# Reshaping a nanobody against a DUF304 domain-containing protein

A methionine on a β-strand, its flexible, sulfur-bearing side chain offered for packing, marked the site studied here on a DUF304 domain-containing protein from Anaerolineae. The binder was a nanobody (VHH), numbered sequentially along its chain, as was the target. All structures and outcomes came from computational prediction, not laboratory measurement.

Target sequence: MSTHPDRWIEMQFDGTDALRIELNRRGHLWHGSASRLVSRSAVERGPLATVIGADFEAVRHQVIRTAHHALKH

Starting nanobody: EVQLAESGGGLVEPGGSLRLSCAASGRTFSNYIMGWGRQAPGKQRELVATILPDGTTLYVDSVKGRFTISRDNAKNTVYLQMNSLKPEDTAVYYCNAAWKNPGGGYDESWGQGTQVTVSS

Computed backbone of the complex, before any changes:
């Protein structure tokens, strides 16, 4: 097993709904994104949420929260 | 490191069928999230089917009803049955595995790919 300290992948499941969260470190900033694990349609617009920031946990929590909001609305 | 080996690709006429197989290494295969992605020329790779450890399946709309993902935990193998194939299904198909790591995130591995060509 290998770990990628510059890359974090997390998956969250709710029945048939699934999110893929990915954080990638680029220099001193974390780039977070969240998407449905499998896109539902050909016209789906990119990720549900994107967040950039210096703090890993802040980016992670914010991108997850924003993605969950997008799923409800 | 999890190694994935795909097989079963080939040339098929529109309306035909193919069955892809992917053998995975690892002692905890039954805990993996397994899937199939595909990449057509000039496009980004996309996951088209995923099967969770509990057997739940997810599909993109464009293959739903035509493709079926399944797993055989005793053989550490995942399958993609592809029916009613269309020229737009032409792509390199990649096996995908994801599993929890000790840090609470996930590790992910992709296979080398198998070519599927749907053409008359």
């Amino acid at each position: 097993m290998s770990t990628h300290p510059d890359r974090w992948i997390e998956m969250q499941f709710d029945g048939t709904d699934a999110l893929r969260i990915e954080l990638n470190r680029r220099g001193h900033l974390w780039h977070g994104s969240a998407s449905r694990l499998v896109s539902r349609s050909a016209v789906e617009r990119g990720p549900l949420a994107t967040v950039i920031g210096a703090d890993f946990e802040a980016v992670r929590h914010q991108v997850i929260r924003t993605a969950h909001h997008a799923l409800k609305h | 490191e999890v190694q994935l080996a795909e097989s079963g690709g080939g040339l098929v006429e529109p309306g035909g069928s193919l069955r892809l197989s992917c053998a995975a290494s690892g002692r905890t295969f039954s805990n993996y999230i397994m899937g199939w992605g595909r990449q057509a020329p000039g496009k980004q790779r996309e996951l088209v089917a995923t099967i969770l450890p509990d057997g739940t399946t997810l599909y993109v709309d464009s293959v739903k009803g035509r493709f079926t993902i399944s797993r055989d935990n005793a053989k550490n193998t995942v399958y993609l049955q592809m029916n009613s194939l269309k020229p737009e299904d032409t792509a390199v198909y990649y096996c995908n595995a994801a599993w929890k790591n000790p840090g609470g995130g996930y590790d992910e591995s992709w296979g080398q790919g198998t070519q599927v060509t749907v053409s008359s």

In the starting model, the binder's CDR3 lay along the target strand carrying Ile9, Glu10 and Met11. Its CDR1 and CDR2 met target Phe13, while CDR2 and the framework reached a target loop containing Leu37, Val38 and Arg40. Each mutant was built from, and compared with, the best design so far, called the working design.

## 1. G104M, Y106E and D107N

The mutant carrying G104M, Y106E and D107N, all in CDR3, was predicted to bind far less strongly than the working design. Binder Tyr106 had formed a backbone hydrogen bond with target Ile9 and packed against Ile9, Glu10 and Met11. Gly104 had only grazed target Trp8, and Asp107 had no steady partner. The mutant had no reliable pose. Replacing a ring with a negative charge near target Glu10 was a plausible cause, although no substitution was isolated.

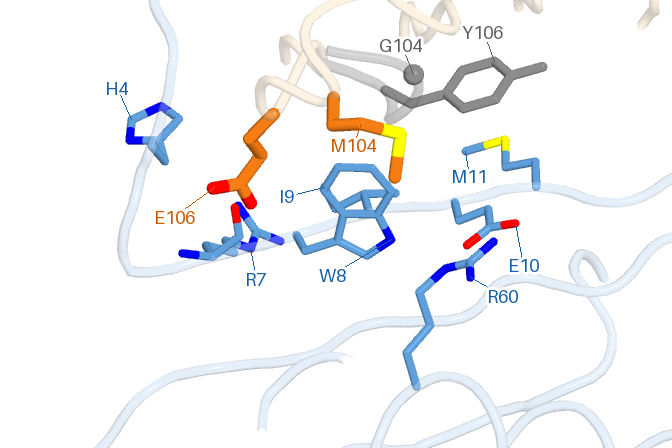
Y106E and G104M laid onto the earlier pose near target Trp8, Ile9, Glu10 and Met11, with old side chains gray, new ones orange and target residues blue. Only one of the repeated predictions is pictured each time, with dashes for its possible hydrogen bonds; the text goes by what most predictions agree on, which may be fewer bonds.

## 2. L58R, Y59Q, G103N and Y106S

L58R and Y59Q in CDR2, placed in the working design with G103N and Y106S in CDR3, shifted predicted binding sharply downward. No dependable complex emerged. Binder Leu58 had rested on target Thr16 and Val38, whereas Tyr59 and Gly103 had barely reached the target. A charge at 58 and a small serine at 106 may have disrupted hydrophobic packing in both regions.

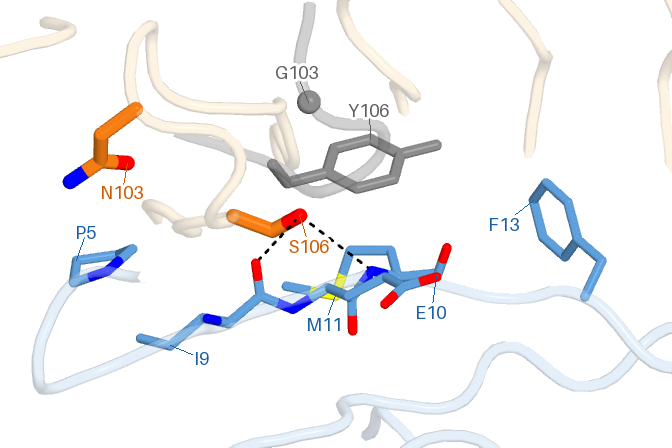
Y106S and G103N with target Pro5, Ile9, Glu10, Met11 and Phe13.

## 3. Y32F, G105F, Y106D and D107N

With Y32F in CDR1 and G105F, Y106D and D107N in CDR3, the computed interaction was strongly disfavored. The binder could not be placed with confidence. Its Tyr32 had made no steady contact, and Gly105 had skimmed target Trp8 and Ile9. Either the acid at 106 or a bulky ring replacing the neighboring glycine could have disturbed the fit along the target strand.

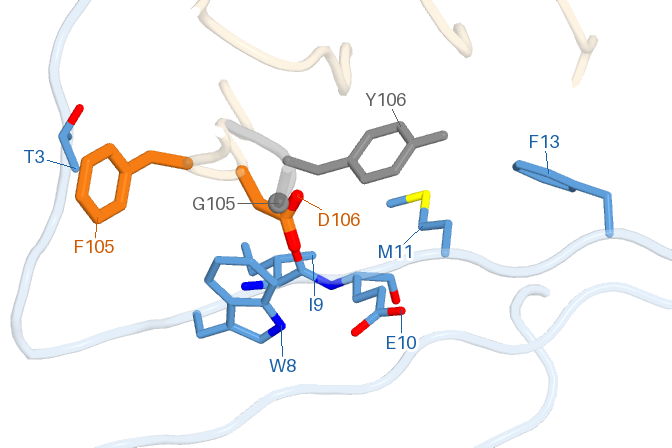
Y106D and G105F laid onto the earlier pose beside target Trp8, Ile9, Glu10 and Met11.

## 4. I33V, A98I and E108D

Following I33V in CDR1 and A98I and E108D in CDR3, the nanobody was expected to bind about as strongly as before. Binder Val33 only brushed target Phe13 and Leu37, where isoleucine had packed on Phe13. Ile98 kept alanine's contact with target Met11. Asp108 retained glutamate's packing on target Ile9 and salt bridge to Arg20, and also paired with Arg7. Small gains and losses may have cancelled, and the working design was unchanged.

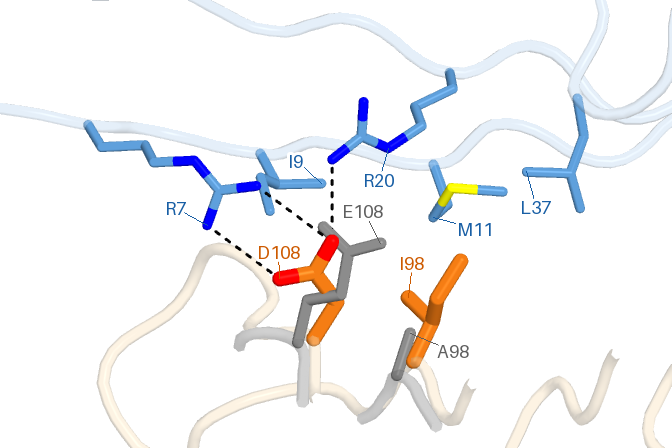
E108D and A98I with target Arg7, Ile9, Met11, Arg20 and Leu37.

## 5. P102S

The prediction for P102S, in CDR3, was much poorer binding. The mutant lacked a credible pose, yet binder Pro102 had made no steady contact, so the contacts did not explain the loss. Proline restricts backbone rotation and may have held the loop in a useful shape.

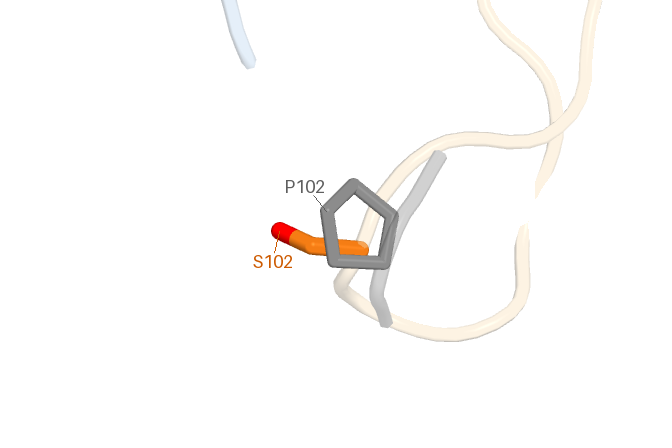
P102S laid onto the earlier pose, with no target residue close enough to be drawn.

## 6. D54N, T56R, A98L and W99S

The binder was altered by D54N and T56R in CDR2 and A98L and W99S in CDR3, and its modelled grip tightened. Binder Leu98 packed on target Met11, as alanine had, and Arg56 came lightly against target Gly15. Positions 54 and 99 had no steady contact before or after. Leucine may have filled the space beside the methionine better, but credit belonged to the set. All four substitutions entered the working design.

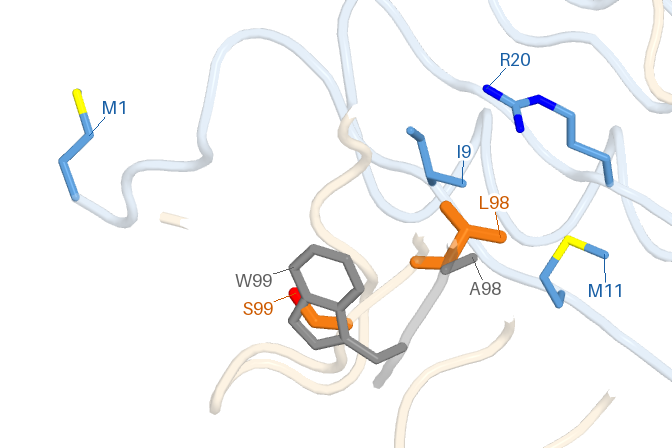
A98L and W99S with target Met1, Ile9, Met11 and Arg20.

## 7. N54D, L58F and G103R

The mutant combining N54D and L58F in CDR2 with G103R in CDR3 was predicted to bind about as strongly as the working design. Binder Leu58, which now lay on target Leu37, gave way to a ring packing on Ala18 and Val38. Arg103 merely grazed target Thr3 and Trp8, position 54 stayed without a partner, and binder Glu108 lost its packing on target Ile9. One hydrophobic contact seemed to have been traded for another, and nothing was carried forward.

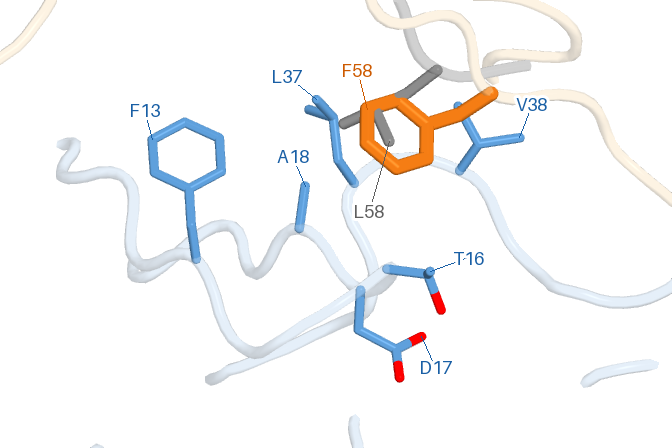
L58F with target Phe13, Thr16, Ala18, Leu37 and Val38.

## 8. I33K

Introducing I33K into CDR1 shifted predicted binding very unfavorably. Binder Ile33 had packed on target Met11 in the working design, but with lysine no reliable pose remained. Burying a charge among nonpolar side chains costs it its hydration, which probably explained the loss.

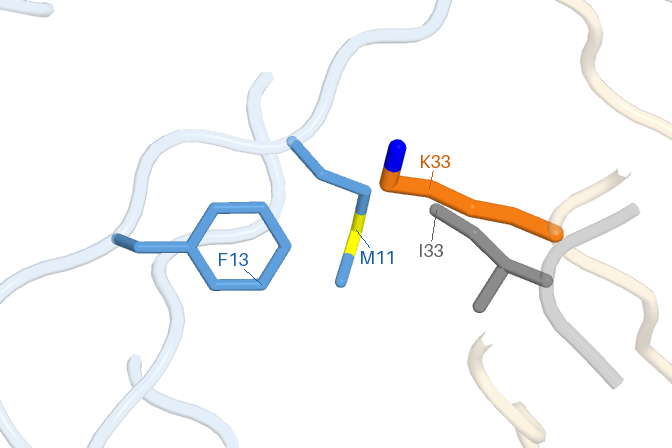
I33K beside target Met11 and Phe13.

## 9. T50I, Y59Q, L98I and G103V

With T50I and Y59Q in CDR2 and L98I and G103V in CDR3, the modelled interaction was heavily disfavored. Binder positions 50 and 98 still packed on target Leu37 and Met11, respectively, and 59 still brushed Val38. Binder Val103 gained packing on target Pro5, and Leu58 on Ala18. However, binder Tyr106 lost its contact with target Met11. That may have mattered, although the contacts did not fully explain so large a drop.

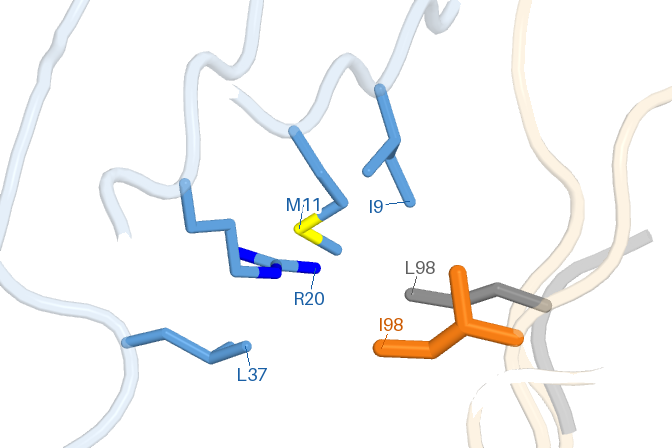
L98I with target Ile9, Met11, Arg20 and Leu37.

## 10. T50L, L98F, G103R and G104I

Following T50L in CDR2 and L98F, G103R and G104I in CDR3, the nanobody was expected to bind more weakly. Binder Leu50 extended its packing to target Val38, and Phe98 to Leu37, while Arg103 touched only lightly. Ile104 packed on target Arg7 and formed a backbone hydrogen bond with Ile9. Meanwhile, binder Glu108 lost its salt bridge to target Arg7 and its packing on Ile9. The added bulk may have displaced interactions worth more than those it created.

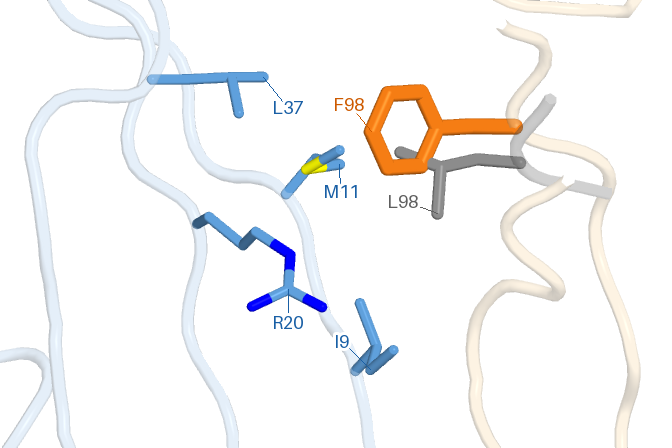
L98F with target Ile9, Met11, Arg20 and Leu37.

## 11. Y59W, L98D and Y106V

For Y59W in CDR2 with L98D and Y106V in CDR3, the computed result was far poorer binding. No trustworthy pose was found. Binder Tyr59 had only skimmed target Val38, but Leu98 and Tyr106 had both packed on target Met11. An acid and a short valine were probably poor cover for that nonpolar side chain.

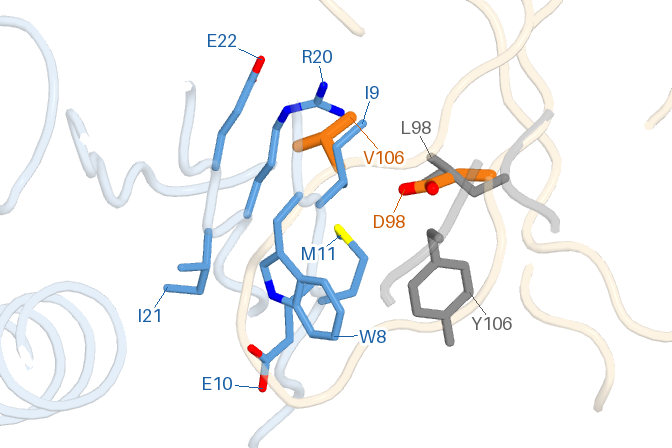
Y106V and L98D laid onto the earlier pose near target Ile9, Glu10, Met11 and Arg20.

## 12. L58F, L98F, Y106F and D107S

L58F in CDR2, together with L98F, Y106F and D107S in CDR3, greatly loosened the predicted grip. The mutant had no dependable pose, although phenylalanine at binder positions 58 and 98 had each allowed one in earlier mutants. Tyr106 lost only its hydroxyl, and Asp107 had lacked a steady partner. Crowding around target Met11 or the missing hydroxyl may have contributed, but the cause remained unresolved.

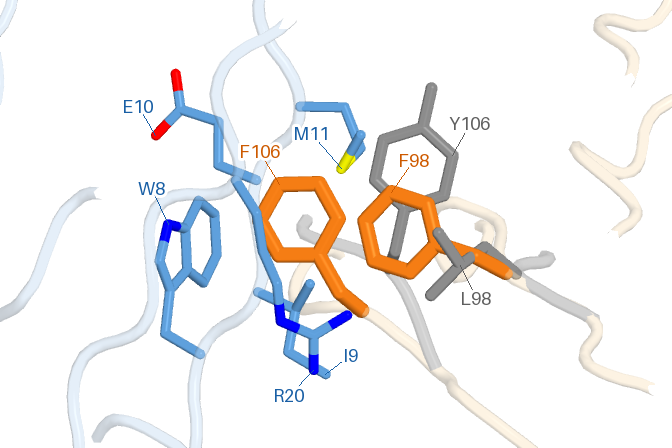
Y106F and L98F laid onto the earlier pose near target Ile9, Glu10, Met11 and Arg20.

## 13. I33F

The I33F mutant, changed only in CDR1, was predicted to bind more strongly than the working design. Where binder Ile33 had packed on target Met11, phenylalanine spanned Met11, Phe13 and Leu37. Elsewhere, binder Thr50 gained packing on target Val38, and Arg56 settled against target Thr16 and hydrogen-bonded to its backbone, although binder Glu108 left target Ile9. A broad, nonpolar ring apparently suited this patch, and I33F was carried forward.

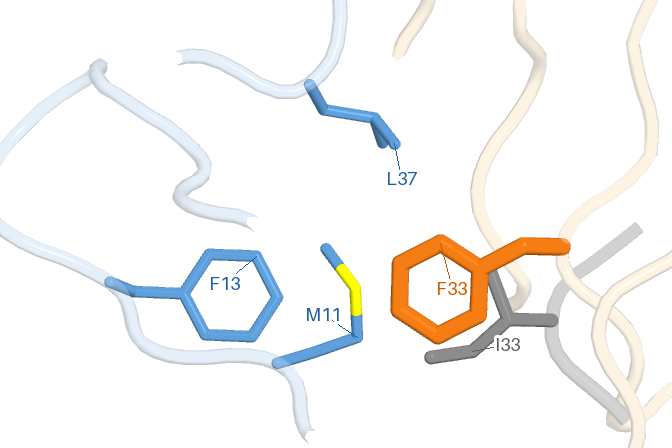
I33F with target Met11, Phe13 and Leu37.

## 14. G104L

G104L, placed in CDR3 of the working design, shifted predicted binding unfavorably. Like glycine, binder Leu104 barely reached target Trp8, so the contacts offered no explanation. The loop may have needed glycine's backbone freedom, an idea consistent with the earlier methionine and isoleucine mutants.

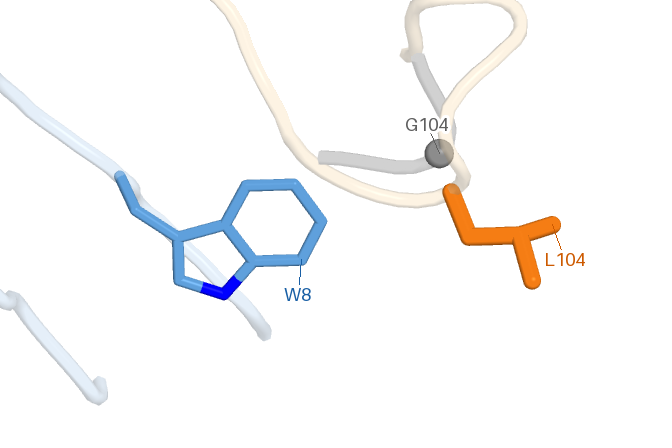
G104L beside target Trp8.

## 15. F33H, R56Q, L58A and G104N

With F33H in CDR1, R56Q and L58A in CDR2 and G104N in CDR3, the computed interaction was strongly disfavored. No confident placement remained. In the binder, a more polar ring replaced Phe33, glutamine shortened the reach toward target Thr16, alanine removed most of the side chain lying on target Val38, and Gly104 was lost. Any of these could have contributed.

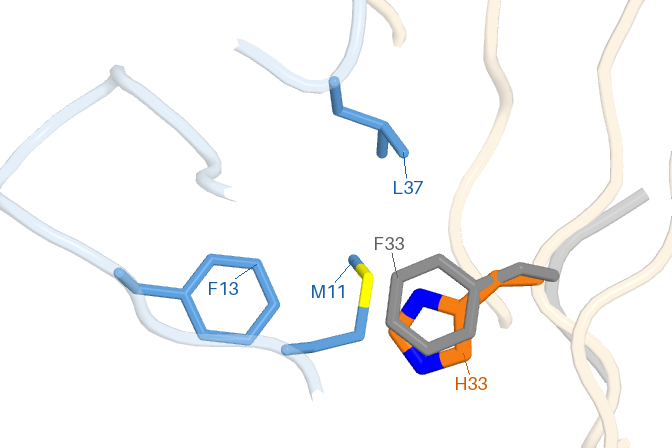
F33H with target Met11, Phe13 and Leu37.

## 16. R56K

Following R56K in CDR2, the nanobody was expected to bind more weakly. Binder Lys56 kept the positive charge and the hydrogen bond to the backbone of target Thr16, but no longer packed on that residue. Arginine's flat guanidinium group probably supplied a contact surface that lysine could not.

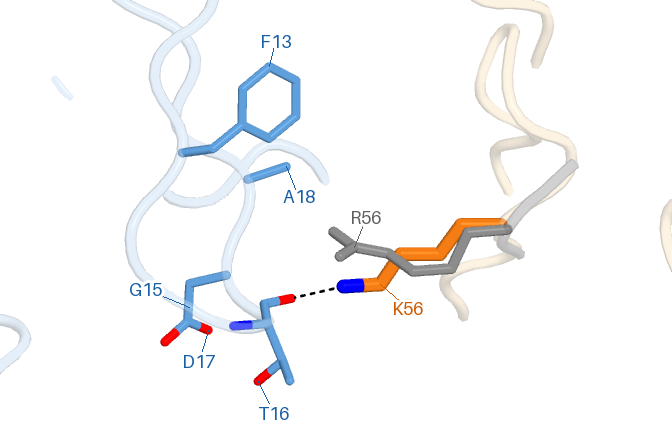
R56K with target Phe13, Gly15, Thr16, Asp17 and Ala18.

## 17. T28G, K100R and G103L

The prediction for T28G in CDR1 with K100R and G103L in CDR3 was improved binding. Binder Leu103 packed on target Pro5, whereas glycine had only grazed Trp8. Positions 28 and 100 had no steady contact before or after. The new nonpolar contact was a plausible source of the gain, though it was not isolated, and valine had reached Pro5 in a mutant that fared badly. All three substitutions joined the working design.

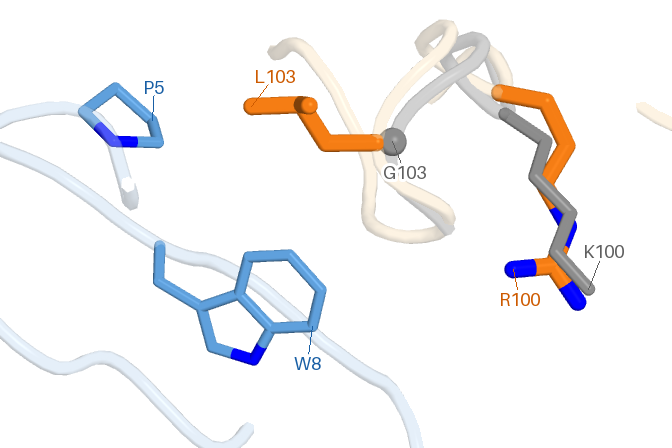
G103L and K100R with target Pro5 and Trp8.

## 18. G105Q

The binder was altered by G105Q in CDR3, and its modelled grip loosened greatly. Binder Gln105 packed on target Trp8, where glycine had only skimmed Trp8 and Ile9, but binder Leu103 lost its hold on target Pro5. A side chain here may have forced the loop to rearrange, and the substitution was not kept.

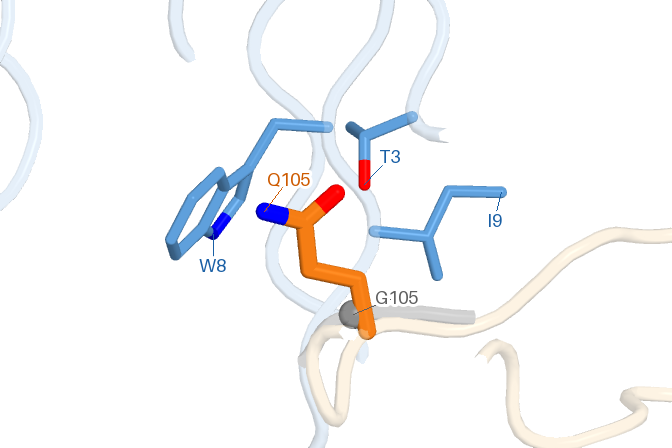
G105Q with target Thr3, Trp8 and Ile9.

## The final design and the target's preferences

The best design overall was mutant 17, carrying T28G, I33F, D54N, T56R, A98L, W99S, K100R and G103L relative to the start. It was predicted to bind far better than the starting nanobody, with a moderately confident interface.

Final nanobody: EVQLAESGGGLVEPGGSLRLSCAASGRGFSNYFMGWGRQAPGKQRELVATILPNGRTLYVDSVKGRFTISRDNAKNTVYLQMNSLKPEDTAVYYCNALSRNPLGGYDESWGQGTQVTVSS

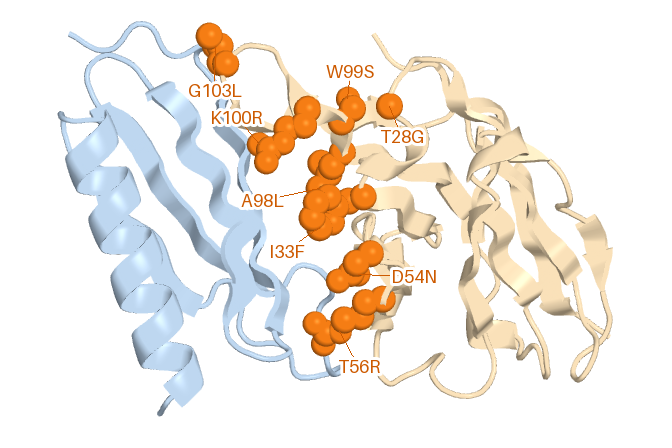
The final complex, with the target pale blue, the binder pale orange and side chains that differ from the start as orange spheres.

The predictions favored nonpolar cover for target Met11, Phe13 and Leu37, with phenylalanine at binder position 33 and Leu52 also on Phe13. Binder Leu47, Thr50, Leu58 and Val60 covered target Val38, and Asp61 formed a backbone hydrogen bond with target Arg40. At binder position 56, arginine was preferred to lysine against target Thr16.

In CDR3, they favored keeping Tyr106 along target Ile9 and Met11, although it was never replaced alone, and an acid at 108 facing target Arg7 and Arg20. Leucine at 103, on target Pro5, and leucine at 98 each arrived in a successful set, though Leu98 was not among the final contacts.

The predictions argued against charged side chains near target Met11, against adding bulk simply to gain contacts, and against replacing binder Pro102, Gly104 or Gly105, which scarcely touched the target but probably shaped the loop that did.